Designing a minibinder against a bacterial DUF2283 protein

The target is a small bacterial protein containing a DUF2283 domain. Its site is mostly beta strand, with adjoining loops and a little helix, and mixes hydrophobic and charged side chains.

Target sequence: MRLHVAQEADALYLRLDDSKIVESEEVSPGIVLDFNADNQVVGVEFLHLSRRTPSVETEKLVFETVPSVAAR

Starting minibinder, 85 residues: GLVDVDDAIRILKRRAKKKRVKLREAILKAAEKLEKEAKGEYMKYEEVLNKAKKYIEEAKPLSDEDKKEVEKIIALIKIHLDYYQ

Computed backbone of the complex, before any changes:
């Protein structure tokens, strides 16, 4: 899983796996889903990051996981 | 490294839909040229970016505002292609 940010494009892209993209859909303004041949989402594009209120801070990322209850 | 030219073509066509007629036509002409040249093929990362920009600028004379829009499109293509790096 890879997350790339382009400050110049005011955008980020989250890629979940390396399967080939065959279709895309803009599900709301500035949010695009990329699909593989099995109709699974494999990429998510966010545009216009600085236009949000509050704006997205792209130089800082917090990654957290929550343990599954079933894993106990 | 080598990247899938179809990713660049897809991004060009997607961004063109939202542009003014003149810029949209230039971008679509560039996408068509890349498609005829290398659809389904792999190409060097830098070559894809340079050709995308070159072909848009060759299609029509661009204002300074449109040139800035092209730079943003190239940056967006870059973050999609960086997956192959």
């Amino acid at each position: 899983m890879r997350l790339h940010v382009a400050q110049e494009a005011d955008a980020l892209y989250l890629r979940l796996d390396d399967s080939k993209i065959v279709e895309s859909e803009e599900v709301s303004p500035g949010i695009v889903l990329d699909f593989n041949a099995d109709n699974q989402v494999v990429g998510v594009e966010f545009l216009h990051l600085s236009r949000r209120t509050p704006s997205v801070e792209t130089e800082k990322l917090v990654f957290e996981t929550v343990p599954s209850v079933a894993a106990r | 490294g080598l990247v899938d030219v179809d990713d660049a073509i897809r991004i060009l066509k997607r961004r063109a839909k939202k542009k003014r007629v003149k810029l949209r036509e230039a971008i679509l002409k560039a996408a068509e040229k890349l498609e005829k040249e290398a659809k389904g093929e792999y190409m060097k990362y830098e070559e894809v970016l340079n050709k995308a920009k070159k072909y848009i600028e060759e299609a029509k004379p661009l204002s300074d505002e449109d040139k800035k829009e092209v730079e943003k499109i190239i940056a967006l293509i870059k973050i999609h292609l960086d997956y192959y790096q």

Every structure and binding outcome here comes from computation, not experiment.

At the start, binder D4 and D6 form salt bridges with target K20. From the binder's first helix, R10, R14 and K18 reach the target's acidic D34, E45 and E26. From its fourth helix, A75, L76, I79, H80, D82 and Y83 lie against the surface around target H4, Y13 and L47.

1. Would D4R be predicted to bind less well than the starting design? No, better, and it is kept. Binder D4, in the first strand, pairs with target K20. Arginine instead hydrogen-bonds to the backbone of target D18, while binder D7 gains a salt bridge with target R15. These gains may outweigh the new positive charge near that same R15 and the loss of binder R10's bridge to target D34.

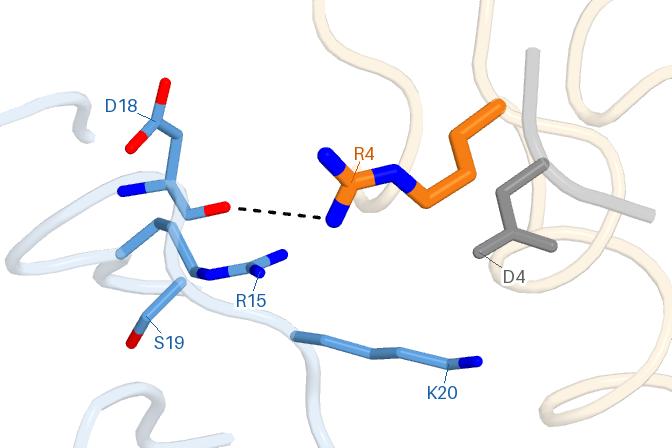
D4R, with the old side chain in gray, the new one in orange, and target R15, D18, S19 and K20 in blue. Throughout, dashed lines are the polar contacts of just the one model drawn; the text follows the consensus of the predictions, so the two can differ.

2. Tighter or looser predicted binding after Y83W? Tighter, and it carries forward. In the best design so far, Y83 on the fourth helix has no lasting contact. Tryptophan rests against target M1, R2, R15, D17 and D18, with a backbone hydrogen bond to R2 and a hydrogen bond to D18. Its broader ring probably spans this patch better.

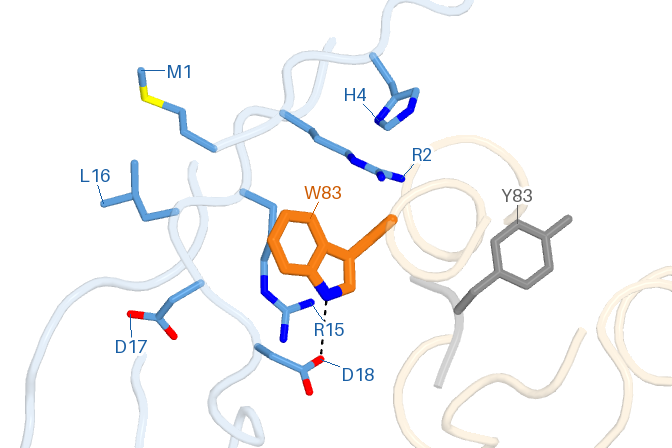
Y83W near target M1, R2, R15, D17 and D18, with the old binder laid onto the new pose.

3. Does D82A improve predicted binding? No, it is about the same, and is not kept. Both aspartate and alanine at this fourth-helix position touch target H4, so the carboxylate seems to add little.

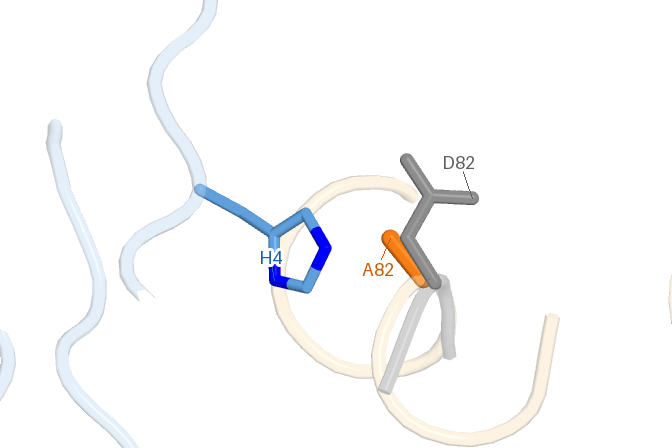
D82A beside target H4.

4. Would L49I, D66E and W83Y together be expected to bind less well than the best design so far? Yes, far less well. Binder positions 49 and 66 make no steady contact before or after. Tyrosine 83 hydrogen-bonds to target H4 but gives up M1, R2 and D17, and the binder shifts on the target. Losing tryptophan is a plausible cause, though the other replacements may contribute.

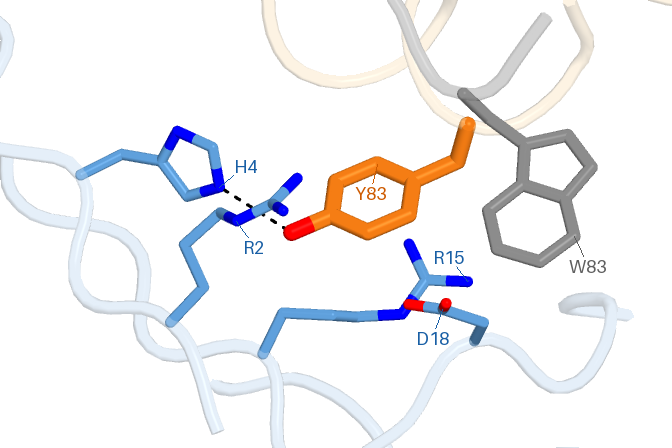
W83Y near target R2, H4, R15 and D18, with the old binder laid onto the new pose.

5. Is modelled binding tighter or looser after K72M? Much looser. Binder K72, on the fourth helix, only grazes target E8 and A9, yet the methionine design cannot be reliably placed on the target. Positive charge near E8 may help, but such slight contact does not explain so large a loss.

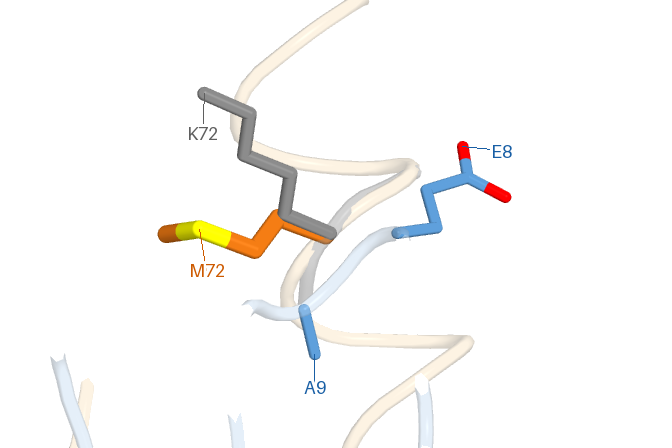
K72M near target E8 and A9, with the variant laid onto the earlier pose.

6. Do R20N, I79L and D82A improve predicted binding? Yes, and all three carry forward. On the fourth helix, leucine 79 keeps isoleucine's contacts with target H4, A6, A11, L12 and Y13 and adds V5. Binder loop position 20 makes no steady contact, A82 still meets target H4, and binder D6 gains a salt bridge with target K20. Leucine's shape may suit this largely hydrophobic patch, and D82A alone is neutral, but the effects of I79L and R20N cannot be separated.

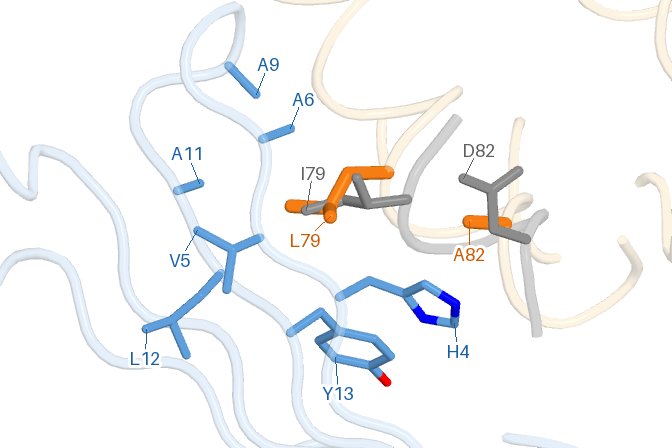
I79L and D82A with target H4, V5, A6, A11, L12 and Y13.

7. Would R4S, H80P and A82S weaken predicted binding? Yes, greatly, leaving no dependable binding position. Beforehand, binder R4 bonds to the target D18 backbone, H80 lies against target Y13 and hydrogen-bonds to E45, and A82 touches target H4. Serine lacks arginine's reach and proline tends to disrupt helices, so several causes are possible.

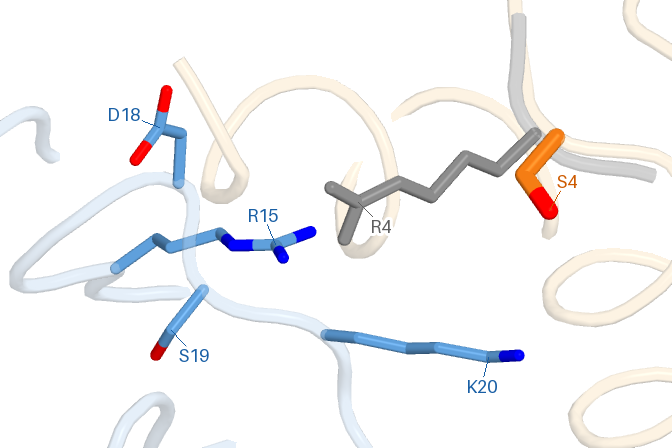
R4S near target R15, D18, S19 and K20, with the variant laid onto the earlier pose.

8. Tighter or looser computed binding after R4M, R10K and A75T? Far looser, and the complex becomes uncertain. The original residues meet target D18 and K20, I21, and E8 and A9, respectively. Methionine cannot supply arginine's side-chain hydrogen bond, lysine is shorter than arginine, and threonine suits helices less than alanine. None can be singled out.

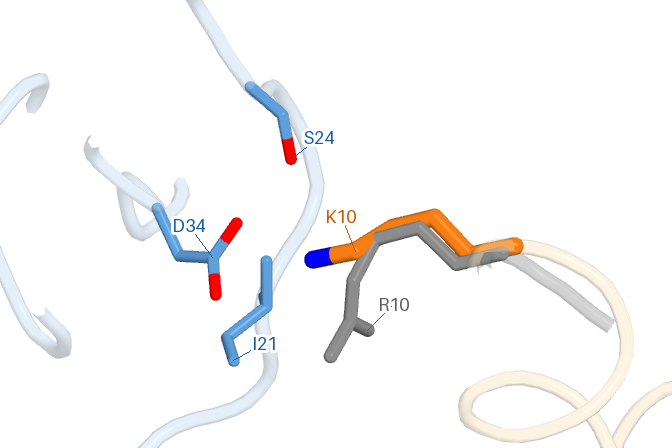
R10K near target I21, S24 and D34, with the variant laid onto the earlier pose.

9. Does R4Q represent a predicted improvement? No, a large regression. Glutamine loses arginine's hold on target D18 and K20, and binder D7 loses its bridge to target R15. A polar side chain is apparently not enough: arginine's length and charge may steady this whole edge of the interface.

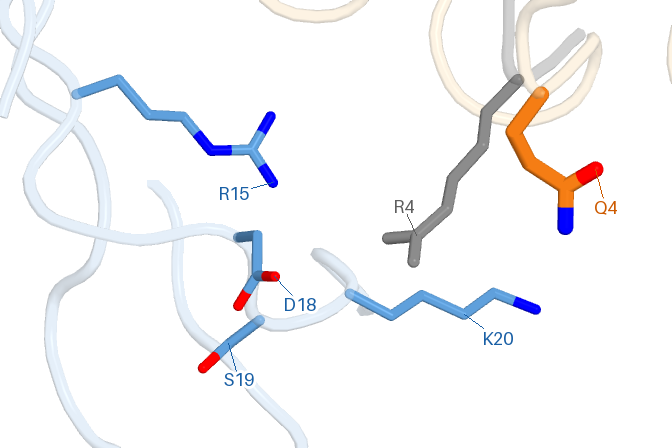
R4Q with target R15, D18, S19 and K20.

10. Would H80W be expected to bind less well than the best design so far? Yes, far less well, with no trustworthy placement. Histidine both sits against target Y13 and hydrogen-bonds to E45. The larger tryptophan may be unable to do both in that space.

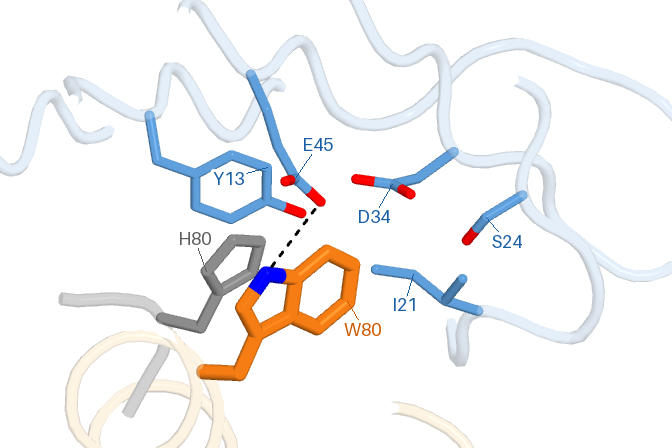
H80W with target Y13, D34 and E45.

11. Do R15Q, E41Q and K78Q tighten or loosen predicted binding? They loosen it sharply, and no reliable complex emerges. Binder R15 only brushes target L47 and H48, binder E41 target K20, and binder K78 target E8. All three lose their charge, which could matter at longer range, but the contacts leave the result unexplained.

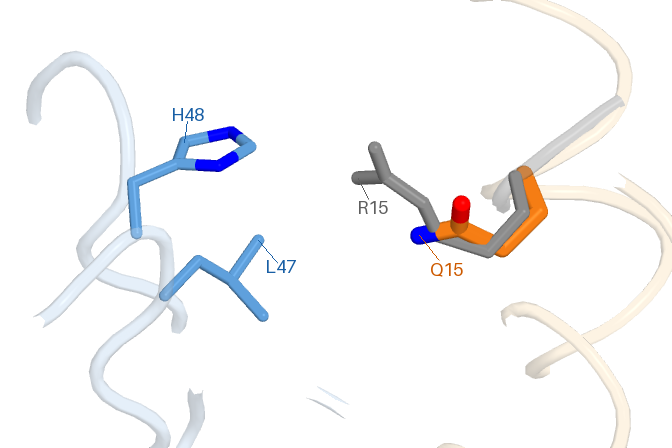
Binder R15Q near target L47 and H48.

12. Is the design with R4E, N20D and L79I a predicted improvement? No, a regression. Glutamate 4 loses the bond to target D18 and only skims K20. Isoleucine 79 touches the same target residues as leucine, and binder position 20 still has no steady contact. Binder D6 also loses its bridge to target K20, and W83 its backbone bond to target R2. The contacts point toward R4E without isolating it.

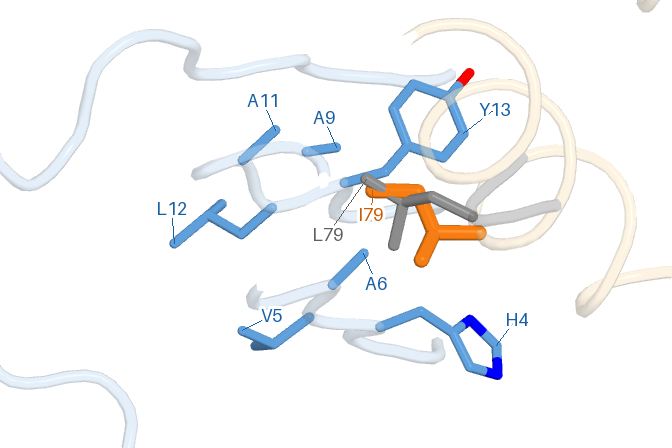
L79I with target H4, V5, A6, A11, L12 and Y13.

13. Would D7T reduce modelled binding? Yes, by a lot. Threonine on the first helix cannot keep aspartate's salt bridge with target R15, and binder R4 loses its bond to target D18 too. This mirrors R4Q, suggesting that binder R4 and D7 support each other.

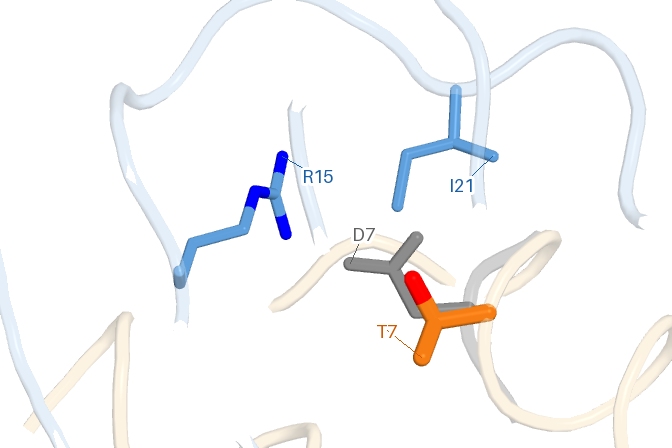
D7T with target R15 and I21.

14. Tighter or looser predicted binding after R14D, A75V and K78E? Much looser, with no convincing arrangement on the target. Binder R14 bridges to target D34 and E45, hydrogen-bonds to S24 and leans on V32, so aspartate there probably meets repulsion. Valine 75 adds bulk beside target E8 and A9, and glutamate 78 brings like charge near E8, so the damage may be shared.

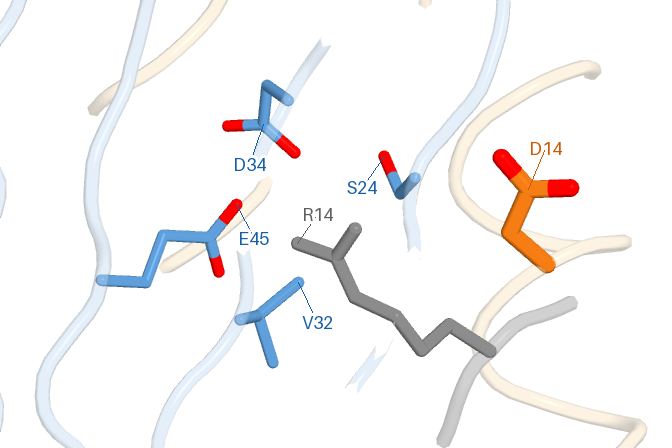
R14D with target S24, V32, D34 and E45.

15. Do R15E, W83Y and Y84Q improve computed binding? No, they worsen it. Tyrosine 83 hydrogen-bonds to target R15 but loses the D17 contact and the backbone bond to R2. Binder positions 15 and 84 lose their faint contacts, and the bridges from binder D7 and K18 to target R15 and E26 break. This fits a preference for W83, though it does not test that alone.

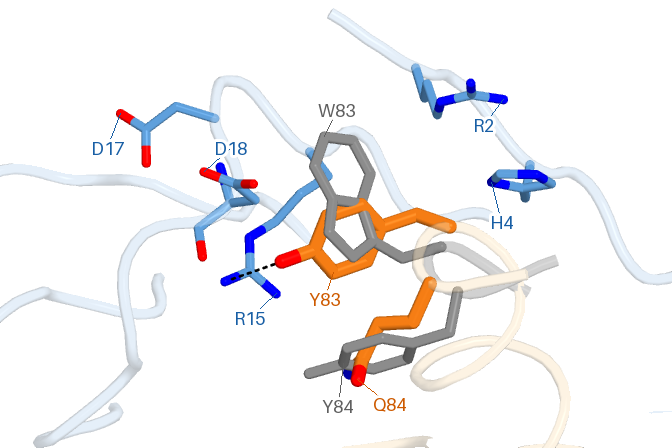
W83Y and Y84Q with target R2, H4, R15, D17 and D18.

16. Would R4A, L76Q and H80R be predicted to bind less well than the best design so far? Yes, far less well. Glutamine 76 bonds to the target A9 backbone, and arginine 80 bridges to target D34 and E45. However, alanine 4 has no steady contact, and binder D6, D7 and R14 lose bridges to target K20, R15 and E45, respectively. The new polar contacts apparently fail to make up for the old.

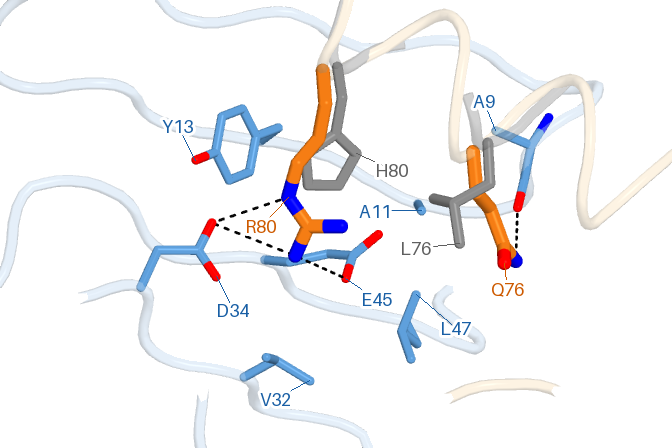
L76Q and H80R with target A9, Y13, D34, E45 and L47.

17. Is binding expected to be tighter or looser after L76Y? Far looser. Leucine on the fourth helix lies against target E45 and L47. Tyrosine keeps L47, adds A9 and A11, and hydrogen-bonds to E45. These contacts do not explain the loss, though a rigid, more polar ring may fit less comfortably.

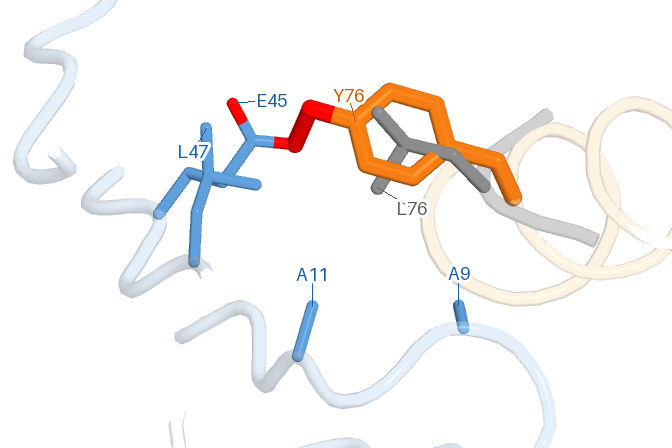
L76Y with target A9, A11, E45 and L47.

18. Does I11Y improve predicted binding? No, it is a large regression. Binder I11, on the first helix, has no steady target contact, yet with tyrosine the binder's placement becomes uncertain. No lost contact accounts for this; the ring might disturb the binder's own packing or crowd the interface.

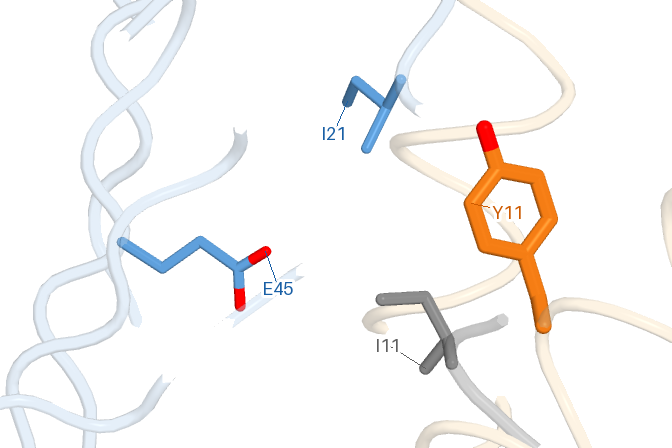
I11Y near target I21 and E45.

The best design overall is design 6, which carries D4R, R20N, I79L, D82A and Y83W. It is predicted to bind far better than the start, with a confidently modelled interface.

Final sequence: GLVRVDDAIRILKRRAKKKNVKLREAILKAAEKLEKEAKGEYMKYEEVLNKAKKYIEEAKPLSDEDKKEVEKIIALIKLHLAWYQ

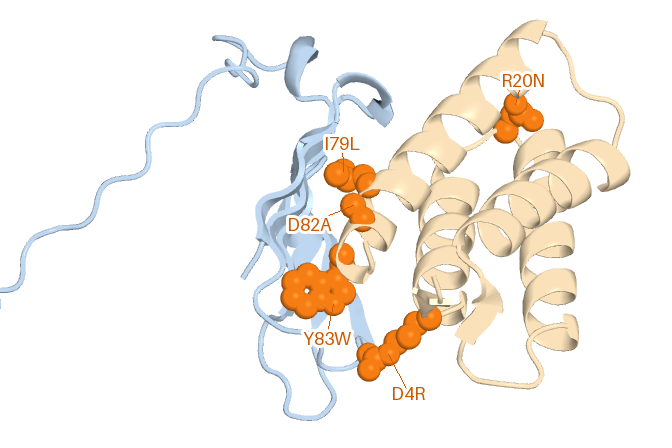
The final complex, with the target in pale blue, the binder in pale orange and side chains that differ from the start as orange spheres.

The predictions favor a binder that combines a charged network with a closely fitting helix. In the network, binder R4 reaches the target D18 backbone, D7 pairs with target R15, and R14 engages target D34 and E45. Binder D6, R10 and K18 add contacts with target K20, I21 and E26.

On the fourth helix, they favor leucine at 76 against target L47, an aliphatic side chain at 79 (leucine in the best design) beside target L12 and Y13, histidine at 80 by target Y13 and E45, and tryptophan at 83 across target R2, R15, D17 and D18. Alanine suffices at 82.

They disfavor giving up binder R4 or D7, methionine in place of K72, and large aromatics at 11, 76 or 80. Combined replacements also argue, less directly, against an acid at 14, proline at 80 and removing charges around the rim.